# Mutating a minibinder against a Nitrospirota NADH dehydrogenase

The binder covered a largely helical surface of NADH dehydrogenase from Nitrospirota, where a hydrophobic patch adjoined a more polar edge. The starting design, a 79-residue minibinder, met this surface with its second and third helices.

Target sequence: MTEKMEKQLGTILRKYNREEGNVISILQDLQKKFGHVPREAVYWFSDRLNIPASTFFGVATFYSQFHLKPRGRHIITACLGTACHVRGAVPVEHRIREHLSLGKGEDTTKDMHYTVESVACMGACSLAPVIRIDKKIHSNVLPEEVGNILDESRGIKKR

Starting binder sequence: SHASPKEILKRLREQTEKEAKKSPEPKRFRKVMAAQIEAFQLMMKEVADSPEKREEAKQRFKQFLKAQGMPQAIIDILN

Predicted complex (target, then binder):
Amino acid sequence: MTEKMEKQLGTILRKYNREEGNVISILQDLQKKFGHVPREAVYWFSDRLNIPASTFFGVATFYSQFHLKPRGRHIITACLGTACHVRGAVPVEHRIREHLSLGKGEDTTKDMHYTVESVACMGACSLAPVIRIDKKIHSNVLPEEVGNILDESRGIKKR
Amino acid sequence: SHASPKEILKRLREQTEKEAKKSPEPKRFRKVMAAQIEAFQLMMKEVADSPEKREEAKQRFKQFLKAQGMPQAIIDILN
């Protein structure tokens, strides 16, 4: 943990009464400050507040708004719900990960440009397979289209 | 049979004190439960407009408390 980070955590800590549980508020401040909830920050607060780290992590995983890993600049969301699965969402999601060179267990590209996530339902299953890149929805996606969609979103135009 | 969020919060706070008296670390238990109560309040605020979503959220929270290893008396408040 860097000295800069420790000062930032100290500033967050001073906002709260140490005799109370402020777990959600601390997680919100961490995510606002760092873009995600750093694991080392959770342990830092756990030690100082005498609250198990598992309580922080449990709350963080319960709410989808909290991210425990650094996130890429752009978020790719693939629908893998039952309806989307029937219409071929798995090959689409596989092609996304292949195009981005993501290994097993990796969700964020090494250059921190993309994070891939999967959800059970986006509410657009009639348009399956559906992917979303930030706020833009791509419907009826074929696996062979994935490369062009991702290159275009990054501003890379290959003819 | 469907206790209001306000009644559930009251029962959660009351049962927290009963369970804290049994705990080898009462202050730590109270802090953990304060976090769970805060999570419940935030969840109920998010679904205030829908009885169906409120019931679904209660069941999700019940499973969350089970996964956290909370005492059964706490979990049962959400029945």

The target's patch included V23, I24, V59, F62 and Y63, and its edge included R18, E19 and the loop from N50 to P52. All structures and binding effects here were computed, not measured, and may be mistaken. Each variant was made from, and compared with, the best design up to that point, called the parent sequence.

## V to T at position 32, K to R at position 66

This double mutant looked like an improvement in predicted binding and became the parent sequence. In helix 2, V32 had rested on target P52, whereas T32, similar in shape but bearing a hydroxyl, lay against target T55. Position 66 in helix 3 made no lasting contact with either side chain. Binder A39 also gained packing on target F62, and binder Q68 a hydrogen bond to the backbone of target S54. Neither mutation was tested separately.

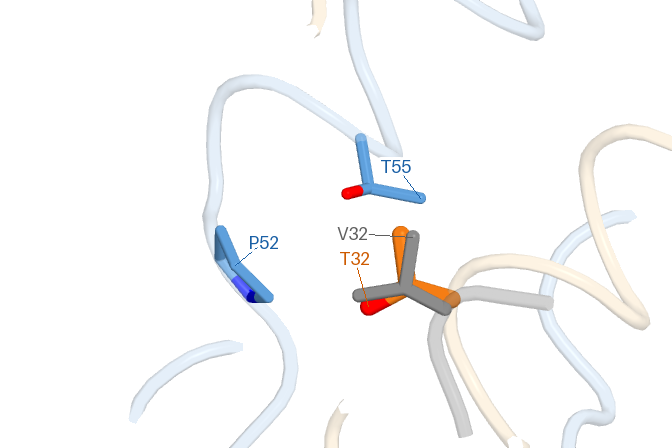
V to T at position 32 near target P52 and T55, with the old side chain gray, the new one orange and target residues blue. Only one of the repeated predictions is pictured each time, with dashes for its possible hydrogen bonds; the description keeps to bonds found in a majority of the models.

## L to K at position 42

The computed verdict on K at position 42 was strongly detrimental, and L was kept. From helix 2, L42 had packed against target I24 and Y63, but the variant had no reliable bound pose. Burying a charge against these hydrophobic side chains was probably too costly.

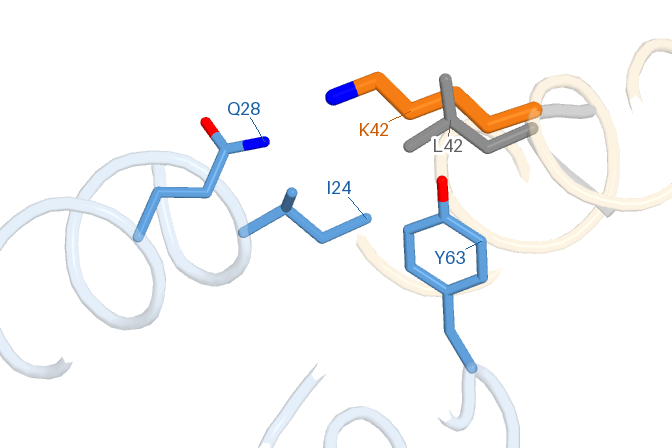
L to K at position 42, overlaid on the earlier pose, with target I24 and Y63.

## A to W at position 39

In summary, W at position 39 was a major predicted setback and was dropped. The methyl group of A39, in helix 2, had fitted against target V59 and F62. With W, the binder could not be placed with confidence, which suggested too little room for a large ring.

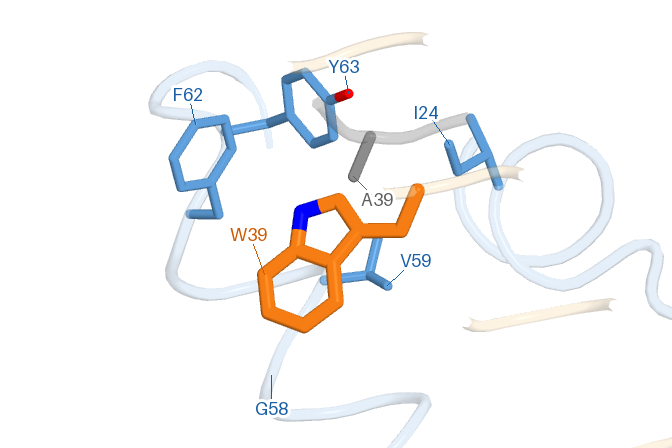
A to W at position 39 with target I24, V59, F62 and Y63.

## M to F at position 43, F to L at position 64, Q to E at position 68

The modelled outcome for engagement of the target was a heavy loss, so the parent sequence stood. Binder M43 had touched target F62 and Y63. In helix 3, F64 had covered target G58, V59 and F62, and Q68 had hydrogen-bonded to the backbone of target S54. No dependable pose remained. A stiffer side chain at 43, a smaller one at 64 or a new charge at 68 could each have contributed.

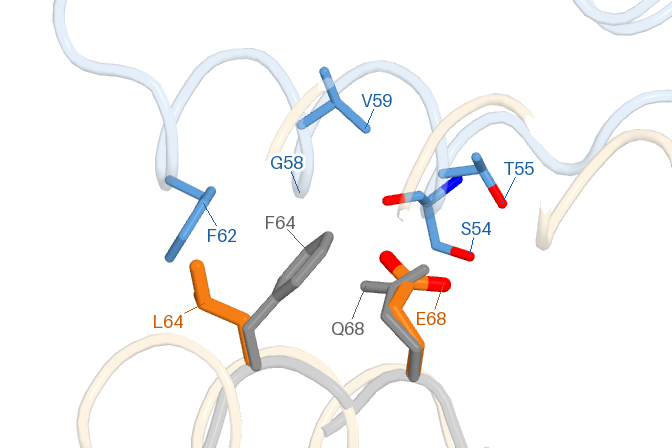
F to L at position 64 and Q to E at position 68, overlaid on the earlier pose, with target S54, G58, V59 and F62.

## R to E at position 28, R to K at position 60

With both mutations included, the binder was predicted to fall far short of the parent sequence, and both were discarded. Binder R28, in helix 2, had hydrogen-bonded to target N50 and leaned on P52. Binder R60, in helix 3, had packed on target F62 and bonded to its backbone. The variant's placement was uncertain. Reversing one charge or shortening the other side chain might have broken these bonds.

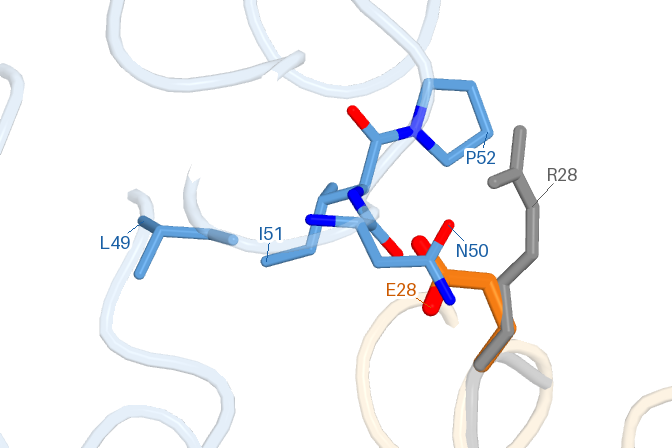
R to E at position 28, overlaid on the earlier pose, with target N50, I51 and P52.

## K to E at position 31

This variant was expected to bind much more weakly than the parent sequence and was set aside. From helix 2, K31 had hydrogen-bonded to the backbone of target R18 and L49 while lying along E19 and I51. E gave no trustworthy pose. A carboxylate cannot donate hydrogen bonds to backbone carbonyls, which plausibly explained the loss.

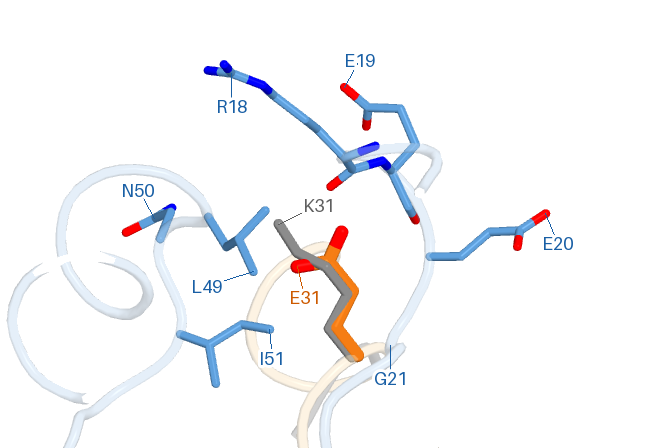
K to E at position 31, overlaid on the earlier pose, with target R18, E19, L49 and I51.

## Q to F at position 36

The F mutant looked like a step forward in predicted binding and became the parent sequence. Q36, in helix 2, had only grazed target T55 and V59, whereas F36 packed on both, probably filling a gap with nonpolar surface. Binder T32 also gained a hydrogen bond to target T55. The gain came despite binder M43 losing target Y63, binder F64 losing target V59, and binder Q68 losing its bond to target S54.

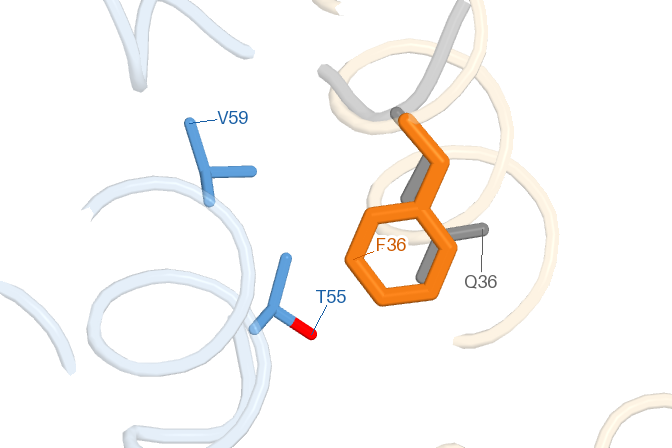
Q to F at position 36 with target T55 and V59.

## E to L at position 46

The computed verdict on L at position 46 was inconsequential, so E stayed. E46, in helix 2, had both packed against and hydrogen-bonded to target Y63, and L46 kept only the packing. The hydrogen bond apparently added little, as is common near solvent.

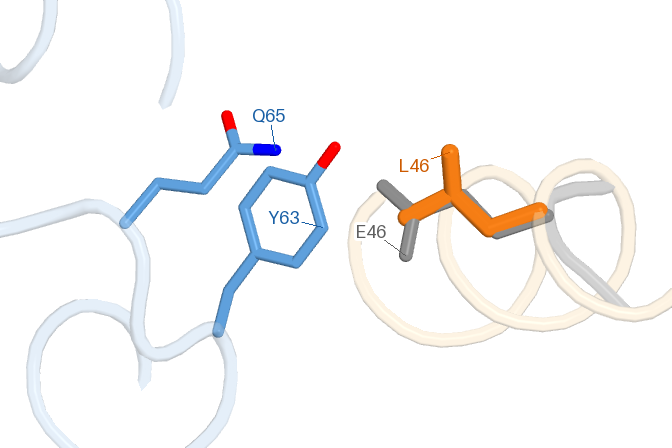
E to L at position 46, with the old binder overlaid on the new pose, beside target Y63 and Q65.

## S to E at position 23, A to R at position 34, M to V at position 43

Taken together, these mutations were a predicted improvement, and all three entered the parent sequence. Binder position 23, in a loop, had no steady contact before or after. In helix 2, A34 had made none either, but the longer R34 hydrogen-bonded to the backbone of target E20. The compact V43 packed on target F62 and Y63, where M43 had reached only F62. Either new contact could have helped, but no mutation was isolated.

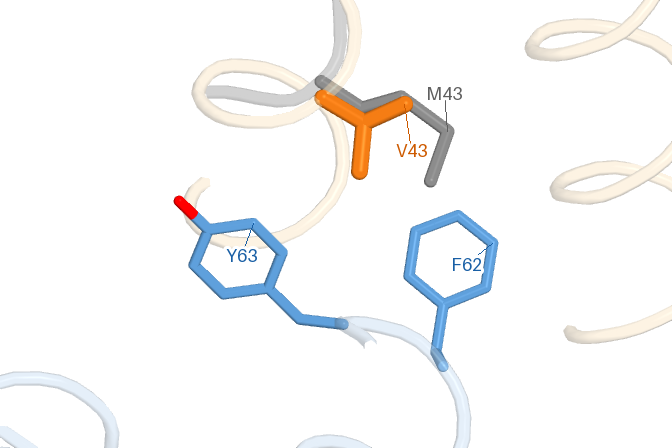
M to V at position 43 with target F62 and Y63.

## F to N at position 61

For engagement of the target, N at position 61 was a large predicted loss, and F was retained. Binder F61, in helix 3, had packed against target F62, and without it no convincing pose emerged. A polar amide was probably a poor substitute for a wholly nonpolar ring.

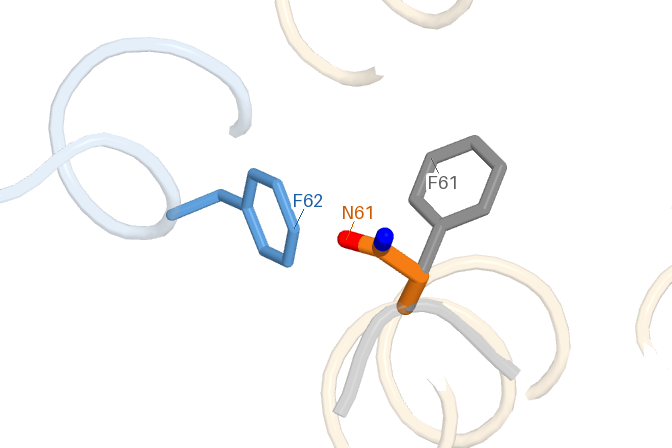
F to N at position 61, overlaid on the earlier pose, with target F62.

## F to Y at position 61, F to L at position 64

Carrying this pair, the binder was expected to underperform the parent sequence badly, and neither mutation was kept. Both helix 3 rings had met target F62, and binder F64 had also covered target G58, where the absence of a side chain leaves room for a flat ring. The variant lacked a reliable pose. The added hydroxyl, the lost ring or both could have been responsible.

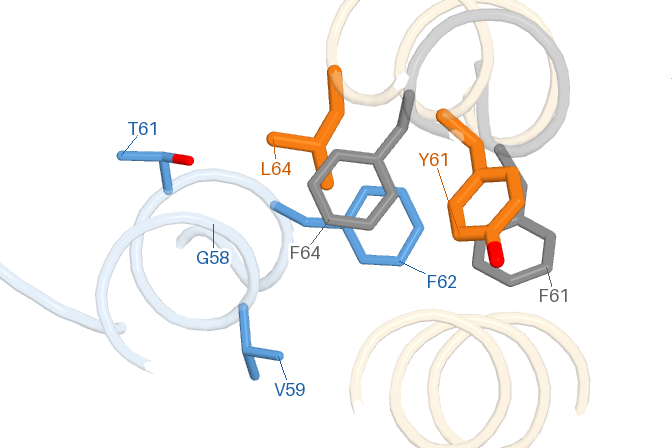
F to Y at position 61 and F to L at position 64 with target G58, V59 and F62.

## R to G at position 34, E to D at position 46

One would have expected this variant to bind about as tightly as the parent sequence, which stayed in place. G34 gave up the hydrogen bond to the backbone of target E20, and the shorter D46 lost its bond to target Y63 and only brushed that residue. Binder K27 gained a salt bridge to target E19, perhaps compensating. Neither lost bond seemed essential.

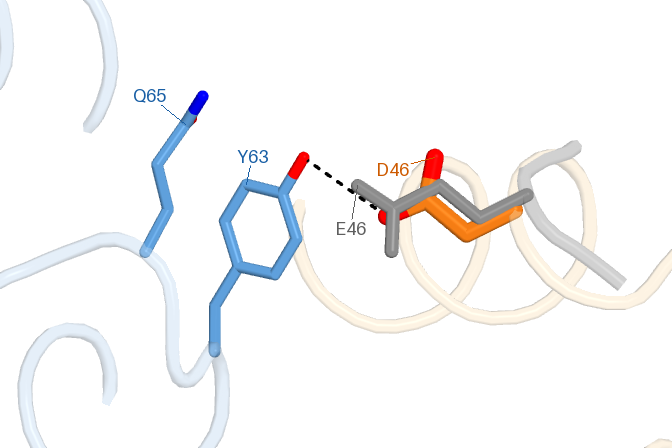
E to D at position 46 with target Y63 and Q65.

## K to N at position 27, A to W at position 39, Q to H at position 68

This triple mutant looked like a long step backward in the predictions and was dropped, having no well-defined pose. Binder K27 had only skimmed target E19, and binder Q68 target S54 and G58, whereas binder A39 had sat against target F62. Crowding at 39 was the likeliest cause, since W alone had fared as poorly in an earlier parent sequence.

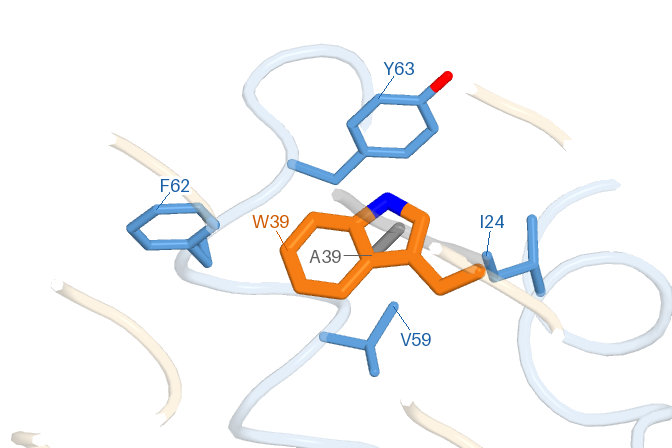
A to W at position 39 with target I24, V59, F62 and Y63.

## R to L at position 28, A to D at position 35

The modelled verdict on this pair was highly detrimental, and it was not carried forward. L could not replace the hydrogen bond from binder R28 to target N50, while D put a charge where A35, in helix 2, had packed on target V23. With the binder's position unresolved, the two effects could not be separated.

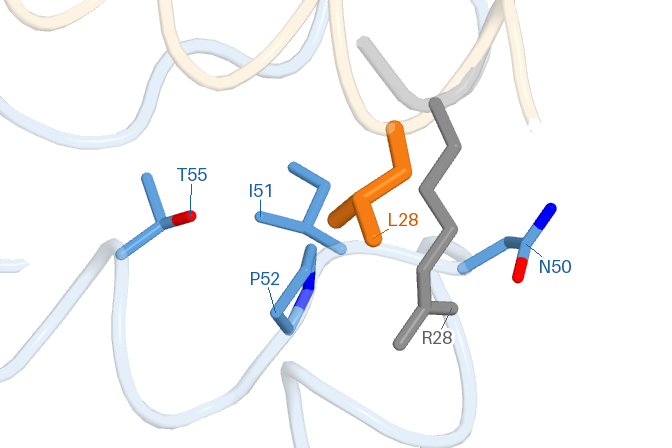
R to L at position 28, overlaid on the earlier pose, with target N50 and P52.

## R to L at position 28, K to Y at position 31, F to W at position 40

Overall, these three mutations were a severe predicted setback, and the parent sequence held. They removed the groups that had bonded to target N50 and the backbone of target R18 and L49, and enlarged a helix 2 residue that had hardly reached target F62. No credible pose resulted. Losing K31 may have sufficed, given the earlier result with E there.

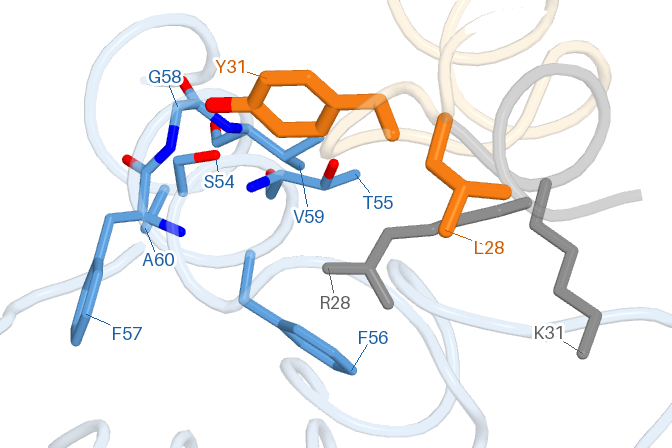
R to L at position 28 and K to Y at position 31, overlaid on the earlier pose, with target S54 through A60.

## F to Y at position 61

The computed outcome of Y alone at position 61 was a steep loss, so F remained. Binder Y61 still packed on target F62, so the contacts did not explain the drop. Together with the result for N, it suggested that a polar group was unwelcome here.

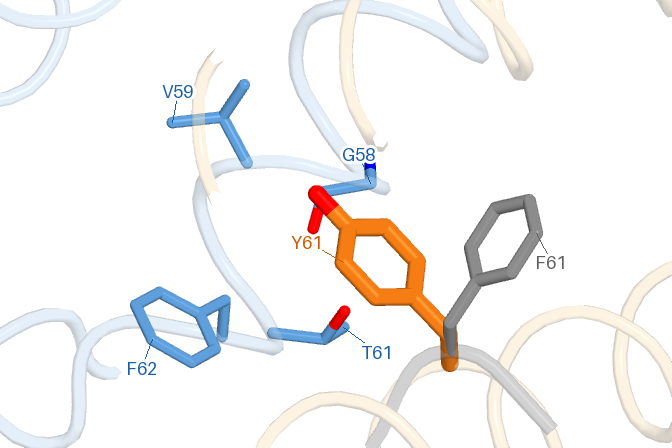
F to Y at position 61, with the old binder overlaid on the new pose, beside target G58, T61 and F62.

## A to I at position 39, F to H at position 64

With these two mutations, the binder was predicted to trail the parent sequence by far, and both were discarded. I added bulk where binder A39 had met target F62, and H put a more polar ring where binder F64 had covered target G58 and F62. Either could account for the lack of a dependable pose.

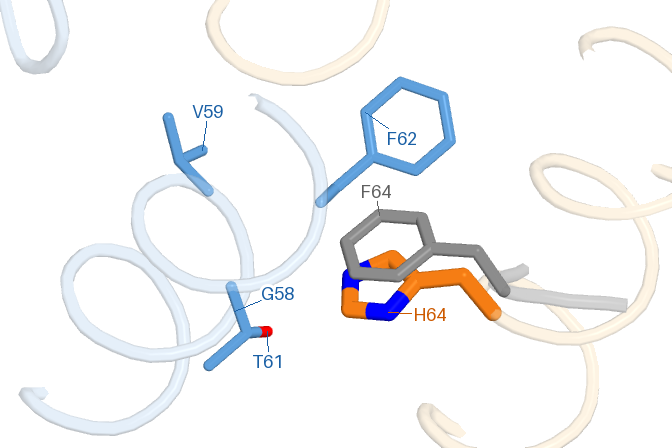
F to H at position 64, overlaid on the earlier pose, with target G58, V59 and F62.

## K to W at position 31

The W variant was expected to bind far more weakly than the parent sequence and was not kept. It could not be docked with confidence. Like E and Y, W lacked the flexible, amine-tipped chain that had reached the backbone of target R18 and L49, so that feature probably mattered.

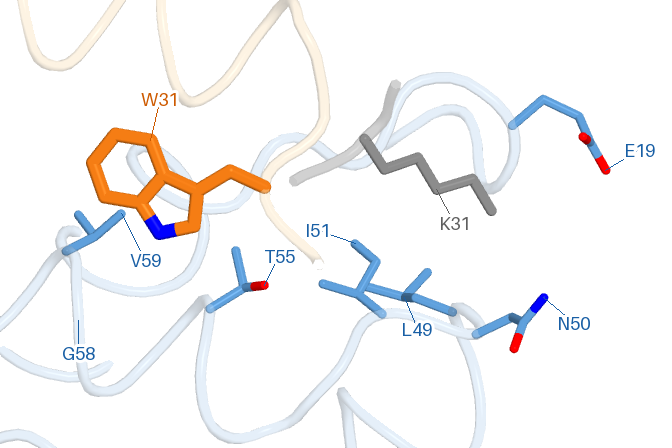
K to W at position 31, overlaid on the earlier pose, with target E19, L49 and I51.

## The final design and what the target favored

The best design was the parent sequence established by the mutations at positions 23, 34 and 43. It carried E23, T32, R34, F36, V43 and R66, had a confidently modelled interface, and was predicted to bind far better than the starting design.

Final binder sequence: SHASPKEILKRLREQTEKEAKKEPEPKRFRKTMRAFIEAFQLVMKEVADSPEKREEAKQRFKQFLRAQGMPQAIIDILN

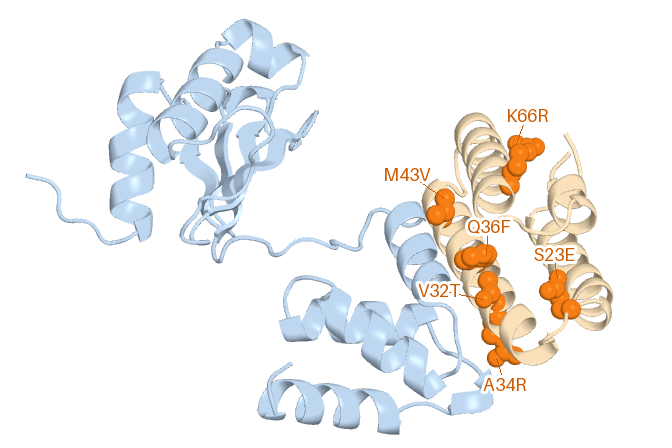
The final complex, with the target pale blue, the binder pale orange and side chains that differ from the start as orange spheres.

The predictions favored a close, nonpolar fit around target F62 and Y63. On the binder, this meant a small residue at 39, a hydrophobic one at 42 and an unmodified F at 61. F at 36, against target T55 and V59, was the only gain traced to a single mutation. At the polar edge, the predictions favored K at 31 to reach the target backbone.

Binder R28, A35, R60 and F64 also seemed worth keeping, although each was only changed alongside other residues. T32 and V43 likewise arrived in combinations, while positions 34 and 46 appeared tolerant. The changes to avoid, by these predictions, were bulk at 39, a charge at 42, polar groups at 61, and acidic or aromatic replacements for K31.